Designing an antibody Fv against a Bacillota ribosomal L7Ae/L30e/S12e/Gadd45 family protein

The surface this Fv covered runs from two helix ends, across loops and a strand edge, to a helix bearing both charged and hydrophobic side chains, with the C-terminal tail alongside. The target is a ribosomal L7Ae/L30e/S12e/Gadd45 family protein from Bacillota. All structures and binding effects here came from computed models of the complex, not from measurements.

Target sequence: MNDSLLPSIGLARKAGKLILGFDAVSTACKNGTAALVLLSEDLSPKSRKEIVRIAQQYEIRWFDAPFQMGDIDRLLHKRAGILAVSDEGFVRMFLKHLPAHEKEDQTI

Starting design: VH: QVQLQESGPGLVKPSETLSLTCSISGVSINWLLNSWIRQSPGKGLEWIGYINGLGSTNYNPSLKSRLTISVDTSKNQFSLKITSVTAADTAVYYCASGPRSNIDAYRYWGQGTPVTVSS VL: EIVLTQSPATLSVSPGGRASLSCRASQSVTDILSWYQQKPGQAPRLVIYGASSRATDISPRFSGSRSGTDFNLTISRMQSGDFAVYFCQQSLDLPLTFGQGTKLEIK

Predicted complex (target, then binder):
């Protein structure tokens, strides 16, 4: 369990910089407000495929991250498997806690 | 084609305010992370601060007390003000921008504008 | 704050040769390190980001690598346009910081 990632997600929520759920994150990717997308381990393959396609189309970096939707529910009282942050400070904070591997479908 | 261009006075008197604007064409500023960076023989390249299209900023602590960076999304511009300037602020000033998701990829740079602080 | 130390300060290479430039970070920056090329009178130009990814339109003669906190930029088959000053830059921690530069000149 990554015990540093969940507190960082909580801080992003308190700061008003966290975007939750497929529709909100999809909209944020399409209009430039999303700076990074995080996907839960238990996100369905169908939902994952759809949000990754959108993130790739709009050149938003995304990661599979070590959390479950249930962790978000306990932390934020809202179940979500798709998150984004709208601030580069939280991008840096998350990058310190994410695995140090890059997927080939990441782009710039 | 994306282009960045700095504008502002090249000469500023000590104790006054340095004020620069960066105009961006070819892409909406909403997609970018936008930095001011300066270069001098004594200090090399020094990051001043950045701003995104939502107005969120981060400043170099060494300059923070004198520094304001602003964005005007309707004009596709971002700006820099440094108050109470001294000779140590003499440098070539660059604006530089890149995709928000790739915080280490400043792909677009202005040509640079020299600013001299002198009486 | 994170100090980036580049070596050597100046590197002389014959045209067609191979250059290897070093950048050492004072603490971990993960892969969030970039390389810029700067010619006299010009702005820096992004060459490598993410330690090893080439920027758009950068020749495959340029490659970047990481071993822990040590980063290298390698340029093979040097051409006249490659002789410039090169800077590394980290973007993981604030303030963002640059190395002091390596001047790559004709031998």
């Amino acid at each position: 369990m990554n015990d540093s990632l969940l507190p960082s997600i909580g801080l992003a929520r308190k700061a008003g910089k966290l975007i939750l759920g497929f529709d909100a994150v999809s909209t944020a990717c399409k209009n430039g407000t999303a700076a990074l997308v995080l996907l839960s381990e238990d996100l369905s393959p169908k939902s994952r495929k759809e949000i990754v396609r959108i993130a790739q189309q709009y050149e938003i970096r995304w990661f599979d991250a070590p959390f479950q939707m249930g962790d978000i529910d306990r932390l934020l009282h809202k179940r979500a498997g798709i998150l984004a942050v709208s601030d580069e400070g939280f991008v840096r904070m998350f990058l310190k806690h994410l695995p140090a591997h890059e997927k080939e479908d990441q782009t710039i | 084609q994306v282009q960045l261009q700095e504008s502002g006075p090249g000469l500023v008197k000590p104790s006054e305010t340095l004020s620069l604007t960066c105009s961006i064409s070819g892409v909406s500023i909403n997609w970018l992370l936008n930095s001011w960076i300066r270069q001098s023989p004594g200090k090399g390249l020094e990051w001043i601060g950045y701003i995104n299209g939502l107005g969120s900023t981060n400043y170099n602590p060494s300059l923070k007390s004198r520094l304001t960076i602003s964005v005007d999304t309707s004009k596709n511009q971002f700006s820099l003000k440094i108050t109470s300037v001294t000779a140590a602020d003499t440098a070539v000033y660059y604006c530089a921008s890149g995709p928000r998701s790739n915080i280490d990829a400043y792909r677009y740079w202005g040509q640079g504008t020299p600013v001299t602080v002198s009486s | 704050e994170i100090v980036l130390t580049q070596s050597p300060a100046t590197l002389s290479v014959s045209p067609g040769g191979r250059a290897s430039l070093s950048c050492r970070a004072s603490q971990s920056v993960t892969d969030i390190l970039s390389w810029y090329q700067q010619k006299p009178g010009q702005a820096p130009r992004l060459v490598i980001y993410g330690a090893s990814s080439r920027a758009t339109d950068i020749s495959p003669r340029f490659s970047g690598s990481r071993s822990g906190t040590d980063f290298n930029l390698t340029i093979s088959r040097m051409q006249s346009g490659d002789f410039a000053v090169y800077f590394c830059q980290q973007s993981l921690d604030l303030p963002l910081t640059f190395g002091q530069g390596t001047k790559l000149e004709i031998k």

H: and L: mark the binder's heavy and light chains, and unprefixed residues belong to the target. Numbering is sequential along each chain. Each trial was built on, and compared with, the best design so far.

1. H:S101A/H:I103P changed CDR-H3, where the serine hydrogen-bonded to the backbone of Ala35 and Arg61 and the isoleucine lay against Val91, Arg92 and Leu95. The modelled interaction got weaker, and the pair was dropped. Alanine only grazed Glu59 and Arg61, and proline only Arg61. Losing either the hydroxyl's bonds or the hydrophobic contact with the helix could have been responsible.

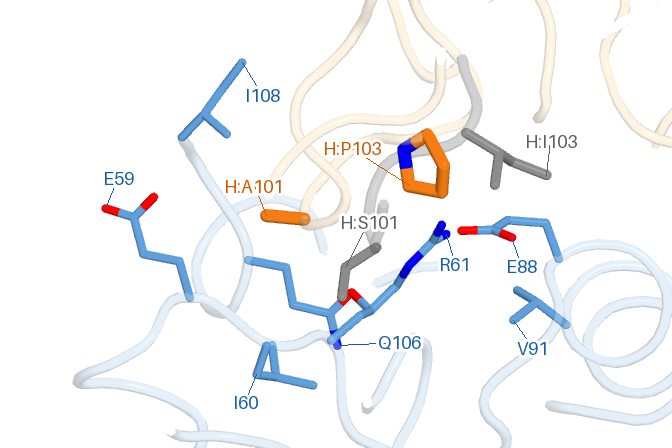
H:S101A/H:I103P near Glu59, Arg61 and Val91, with old side chains gray, new ones orange and target residues blue. Dashes in these pictures mark polar contacts in a single prediction; the discussion ignores those that don't recur across predictions.

2. H:N102S/L:Y49F altered a CDR-H3 asparagine resting on Ile108 and a framework tyrosine that brushed Arg61 and Ile108. Predicted binding was essentially unchanged, so the starting design stayed. Both new residues made only marginal contact, while H:Asp104 gained a salt bridge to Arg61. Neither the amide nor the tyrosine hydroxyl seemed to have been contributing much.

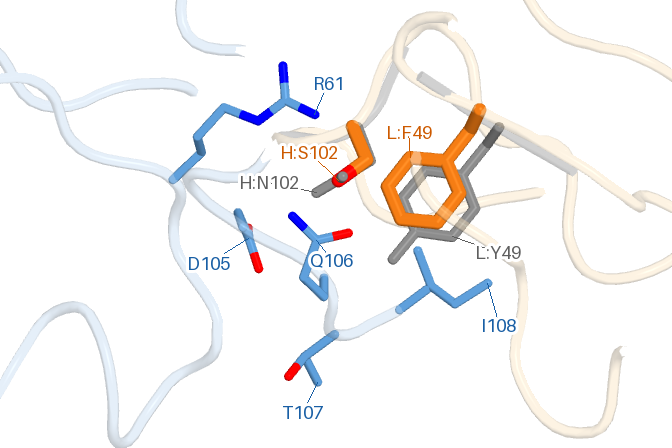
H:N102S/L:Y49F beside Arg61 and the tail from Asp105 to Ile108.

3. H:W31F/H:N102I replaced the CDR-H1 tryptophan lying against Lys30, Asn31, Gly32 and Tyr58, along with the asparagine on Ile108. This pair was predicted to strengthen binding greatly and became the best design so far. Phenylalanine kept the same neighbours with a smaller ring, and isoleucine settled against Arg92. A neater aromatic fit or added nonpolar contact along the arginine side chain might explain the gain.

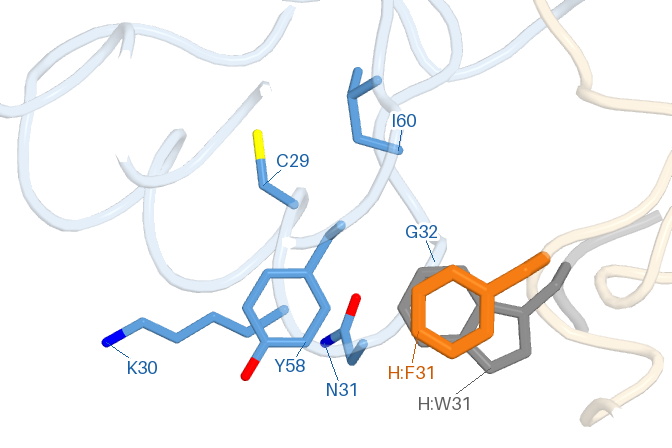
H:W31F among Lys30, Asn31, Gly32 and Tyr58.

4. H:R100E/L:G50N involved a CDR-L2 glycine with no consistent contact and a heavily engaged CDR-H3 arginine. H:Arg100 hydrogen-bonded to the backbone of Gly32, Thr33 and Ser86, leaned on Ala35 and formed a salt bridge with Glu88. The modelled interaction became far weaker, and the variant was discarded. No reliable binding arrangement emerged. Glutamate would probably be repelled by Glu88, and it cannot donate hydrogen bonds to backbone carbonyls.

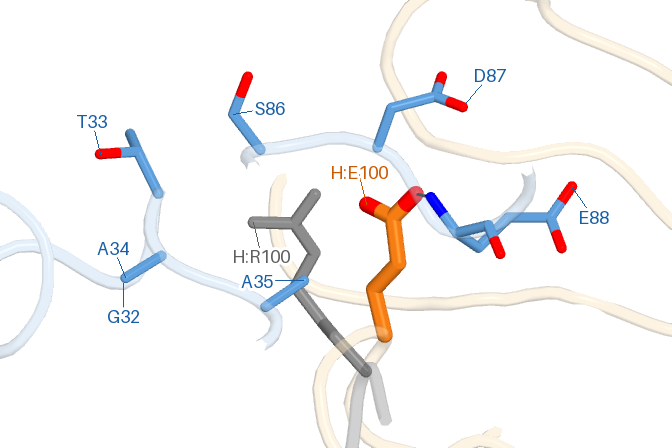
H:R100E at the site formed by Gly32, Thr33, Ser86 and Glu88.

5. H:R100L/L:L92Y changed the same arginine together with a CDR-L3 leucine that touched Lys96. Predicted binding fell sharply, and neither mutation was kept. The tyrosine stayed against Lys96 and added a backbone hydrogen bond, but H:Leu100 retained only the Ala35 contact. H:Phe31 also came away from Lys30 and Tyr58, suggesting that the arginine's polar network had helped seat neighbouring loops.

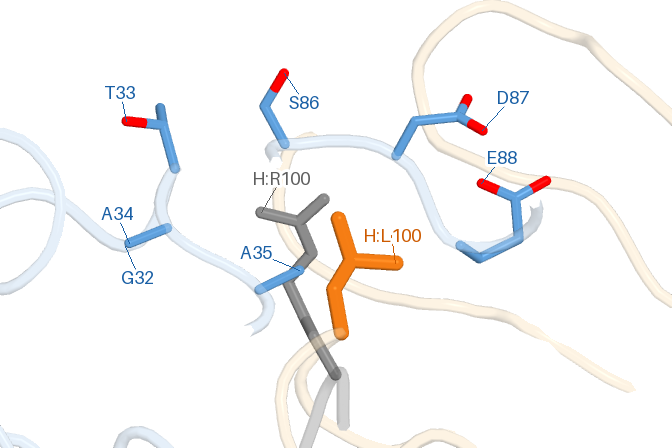
H:R100L near Gly32, Ala35, Ser86 and Glu88.

6. H:I102N/H:R107A restored asparagine in place of the isoleucine on Arg92 and shortened a CDR-H3 arginine that had no persistent contact in this design. The pair was predicted to weaken binding and was set aside. Asparagine merely brushed Arg61, and alanine made no lasting contact. This was consistent with a benefit from a hydrophobic residue at H:102, although an indirect role for H:Arg107 remained possible.

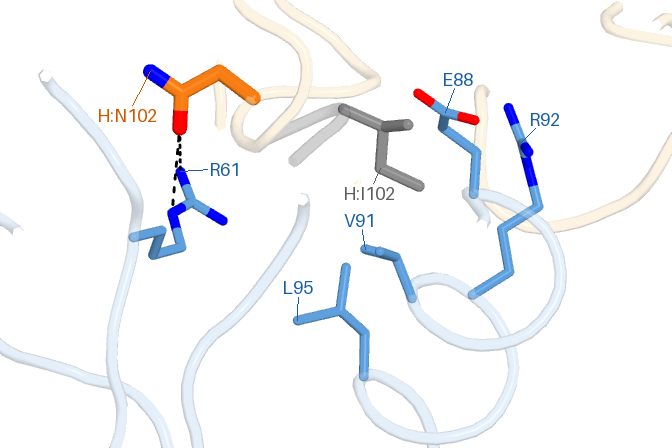
H:I102N with Arg61, Arg92 and Leu95.

7. L:D31E/L:G50T lengthened a CDR-L1 aspartate that skimmed Ala100 and His101, and gave the noncontacting CDR-L2 glycine a side chain. The modelled interaction held about level, leaving the best design so far in place. Glutamate reached Ala100, threonine found no stable partner, and H:Arg107 met Ile108. These peripheral contacts apparently mattered little.

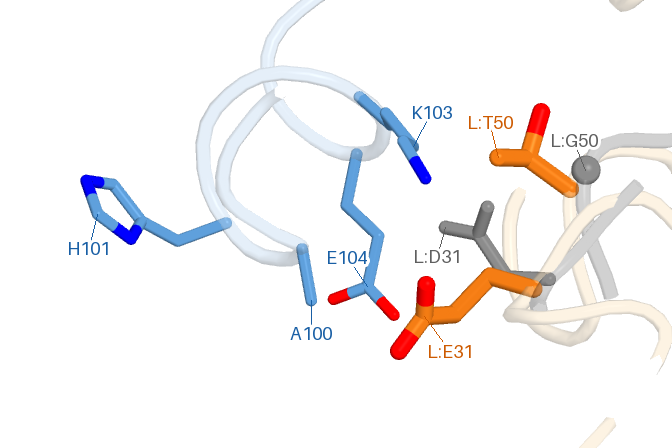
L:D31E/L:G50T near Ala100, His101, Lys103 and Glu104.

8. H:L33F/H:N52M changed two residues flanking Glu88: a CDR-H1 leucine that pressed against it and a CDR-H2 asparagine that hydrogen-bonded to it. A large loss of binding was predicted, and the pair was rejected. The variant could not be placed on the target with confidence. Methionine cannot replace the amide's hydrogen bond and phenylalanine adds bulk, so the carboxylate may have been left crowded and short of polar partners.

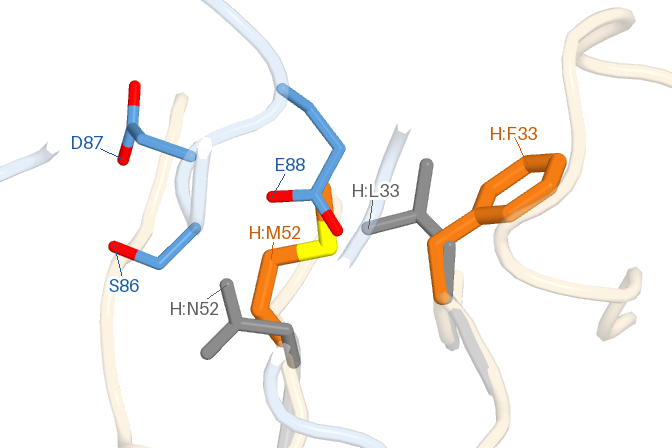
H:L33F/H:N52M laid onto the earlier design's pose beside Ser86, Asp87 and Glu88.

9. H:Y50P/L:D31L replaced the CDR-H2 tyrosine that lay against Arg92 and hydrogen-bonded to it, plus the aspartate near Ala100 and His101. The modelled interaction weakened greatly, so neither was carried forward. Leucine touched Ala100, but proline had no regular contact. The binder moved, losing the H:Ser56 bond to Asp87 and contacts with Lys30 and Leu95. Proline probably cost the hold on Arg92 and may have distorted its own strand.

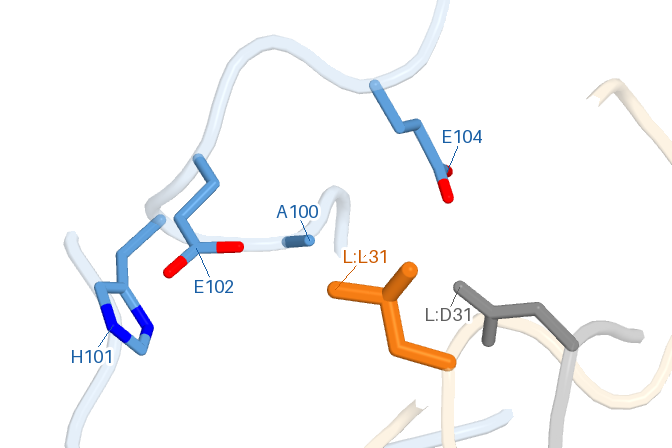
L:D31L beside Ala100, His101, Glu102 and Glu104.

10. L:S91R/L:L94V altered the CDR-L3 residues around Arg92, where the serine made a backbone hydrogen bond and the leucine made nonpolar contact. Predicted binding hardly moved, and the pair was not adopted. Both replacements only grazed Arg92, which suggested that these light-chain contacts were dispensable.

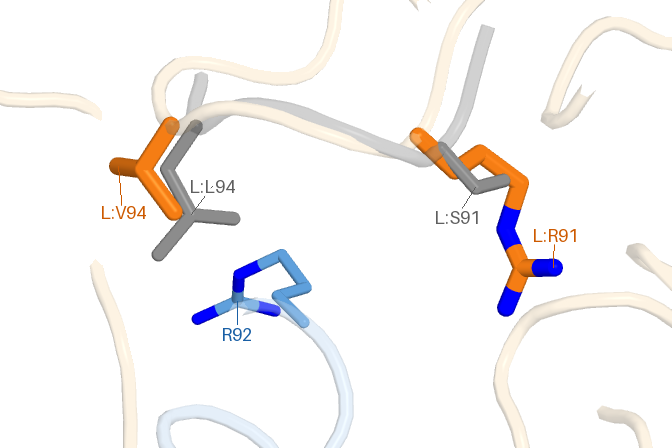
L:S91R/L:L94V around Arg92.

11. H:S101K/H:I103V changed the serine, now resting on Arg61, and the isoleucine, now against Arg61, Phe63 and Leu95. The modelled interaction got much weaker, and the variant was dropped. Lysine made contacts with Glu59, Arg61, Gln106 and Thr107, while valine kept Arg61 and Leu95. However, H:Arg100 lost its bond to Thr33. The long lysine may have disturbed its neighbour's seating, at a cost the new contacts did not repay.

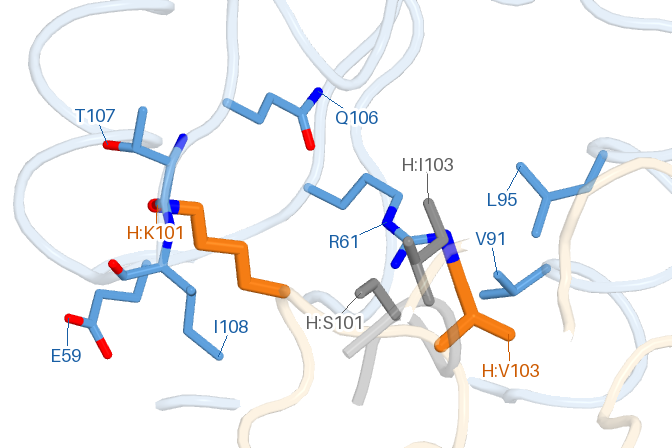
H:S101K/H:I103V near Glu59, Arg61, Leu95 and Thr107, with the old binder laid onto the new pose.

12. H:R100K/L:D31L exchanged the arginine bound to Gly32, Thr33, Ser86 and Glu88 for another cation, and again replaced the aspartate near Ala100. The pair was predicted to weaken binding substantially and was not retained. Leucine made only glancing contact. Lysine kept Gly32 and Ala35 but lost the other hydrogen bonds and the salt bridge. Charge alone seemed insufficient, probably because an amine cannot span the partners that a broad guanidinium group reaches.

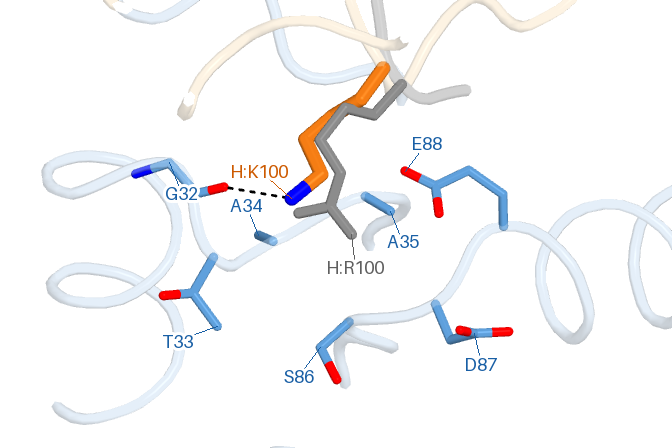
H:R100K among Gly32, Thr33, Ala35, Ser86 and Glu88.

13. H:I103P/L:S91G replaced the isoleucine against Arg61, Phe63 and Leu95, and the serine with the backbone bond to Arg92. The modelled interaction got stronger, making this the best design so far. Proline sat against Arg92 and Leu95, glycine only brushed Arg92, and L:Thr56 gained a backbone hydrogen bond with Ile108. Proline may have stiffened CDR-H3 in a useful shape. It had missed the helix in trial 1, so its value probably depended on its neighbours, which here included H:Ser101 and H:Ile102.

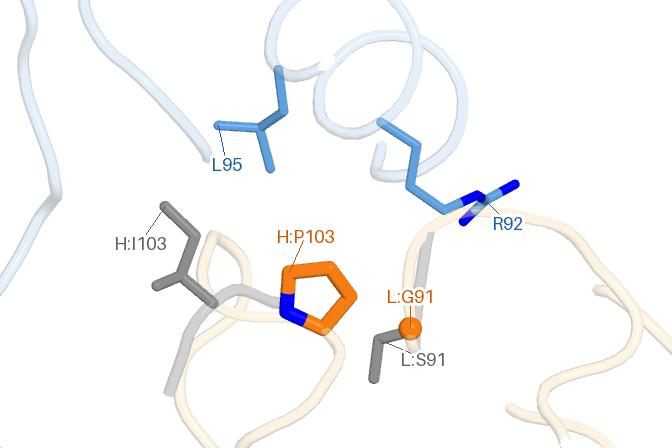
H:I103P/L:S91G beside Arg92 and Leu95, with the old binder laid onto the new pose.

14. H:P99V/H:S101T changed the residues on either side of H:Arg100, a proline touching Ile108 and the serine against Leu36 and Arg61. Predicted binding dropped steeply, and both were discarded. Valine had no sustained contact, and threonine met Glu59, Arg61 and Thr107. The binder shifted, and H:Arg100 gave up its bonds to Thr33 and Ser86 while gaining one to Ala34. Losing proline's rigidity or adding a branched side chain could have misaligned the arginine.

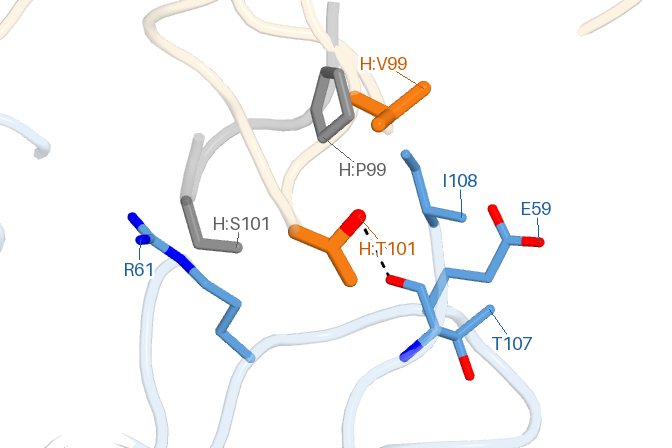
H:P99V/H:S101T near Glu59, Arg61, Thr107 and Ile108, with the old binder laid onto the new pose.

15. H:R100F/L:A55Q put an aromatic ring in place of the arginine engaging Gly32, Thr33, Ser86 and Glu88, and changed a CDR-L2 alanine that skimmed Ile108. The modelled interaction was far weaker, so the best design so far stood. Glutamine found no partner, and phenylalanine lay against Ala35, Ser86 and Asp87 without hydrogen bonding. The Fv repositioned, pulling H:Phe31 off Lys30, Asn31 and Tyr58. Bulk apparently could not substitute for the polar network.

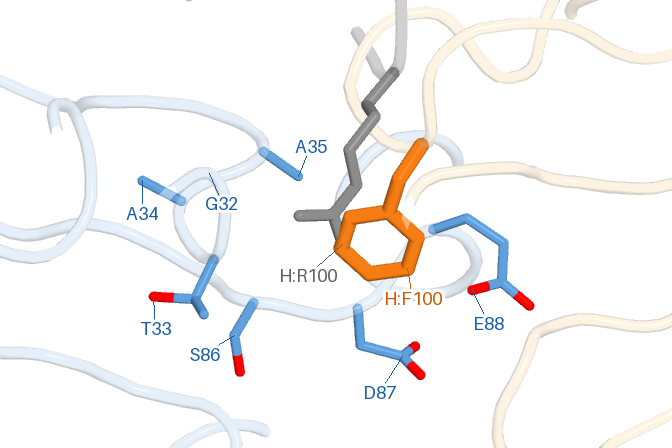
H:R100F beside Ala35, Ser86, Asp87 and Glu88.

16. H:I102W/L:G91P enlarged the isoleucine, by then resting on Arg61, and replaced the glycine at the edge of Arg92. This was predicted to strengthen binding, and the pair was kept. Tryptophan spread across Glu59, Arg61, Gln106 and Ile108, while proline only grazed Arg92. H:Ser101 regained its bonds to the Ala35 and Arg61 backbone, and H:Arg107 formed a salt bridge with Glu59. The broad ring plausibly filled space between Arg61 and the tail, though proline may also have helped by stiffening CDR-L3.

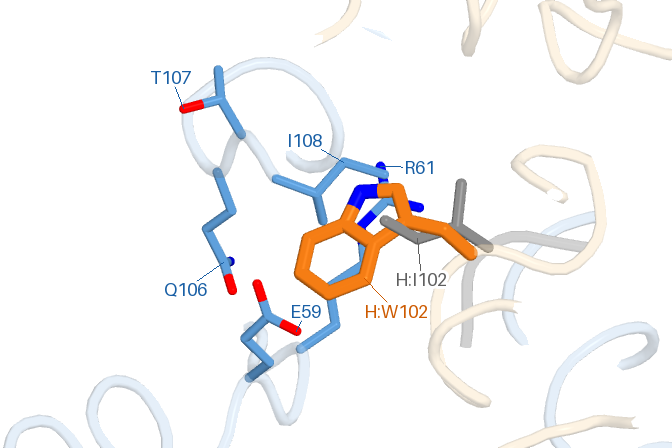
H:I102W among Glu59, Arg61, Gln106, Thr107 and Ile108.

The best design overall came from trial 16 and differed from the start by H:W31F/H:N102W/H:I103P/L:S91P. Its interface was modelled with confidence, and its predicted binding was far stronger than that of the starting design.

Final design: VH: QVQLQESGPGLVKPSETLSLTCSISGVSINFLLNSWIRQSPGKGLEWIGYINGLGSTNYNPSLKSRLTISVDTSKNQFSLKITSVTAADTAVYYCASGPRSWPDAYRYWGQGTPVTVSS VL: EIVLTQSPATLSVSPGGRASLSCRASQSVTDILSWYQQKPGQAPRLVIYGASSRATDISPRFSGSRSGTDFNLTISRMQSGDFAVYFCQQPLDLPLTFGQGTKLEIK

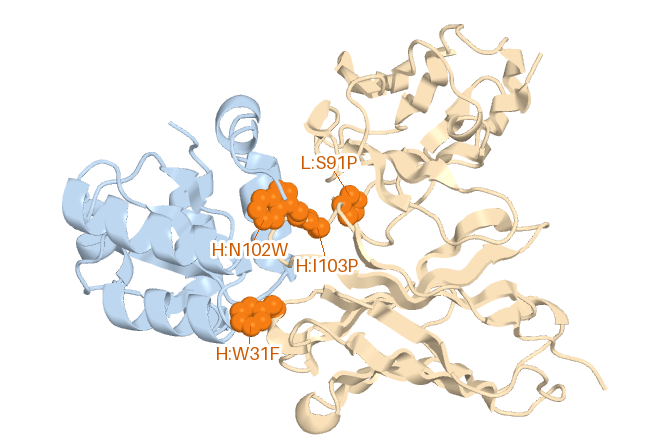
The whole final complex, with the target pale blue, the binder pale orange and the side chains that differ from the start as orange spheres.

Because mutations came in pairs, individual assignments remain inferences. The predictions most consistently favored arginine at H:100, pairing with Glu88 and bonding to the backbone of Gly32, Thr33 and Ser86. They favored keeping its surroundings too: H:Pro99, a small hydroxyl-bearing H:Ser101, H:Leu33 and H:Asn52 beside Glu88, and H:Tyr50 on Arg92.

Around that polar core, the models favored phenylalanine at H:31 against Lys30 and Tyr58, a large hydrophobic residue at H:102 and, with suitable neighbours, proline at H:103 against Leu95. The light chain was more permissive, particularly at L:91, while L:Asp93 and L:Asp31 supplied acidic partners for Lys96 and Lys103. On these predictions, the things to avoid are replacing H:Arg100, even with lysine, changing H:Ser101, crowding Glu88 with nonpolar bulk and putting proline at H:50.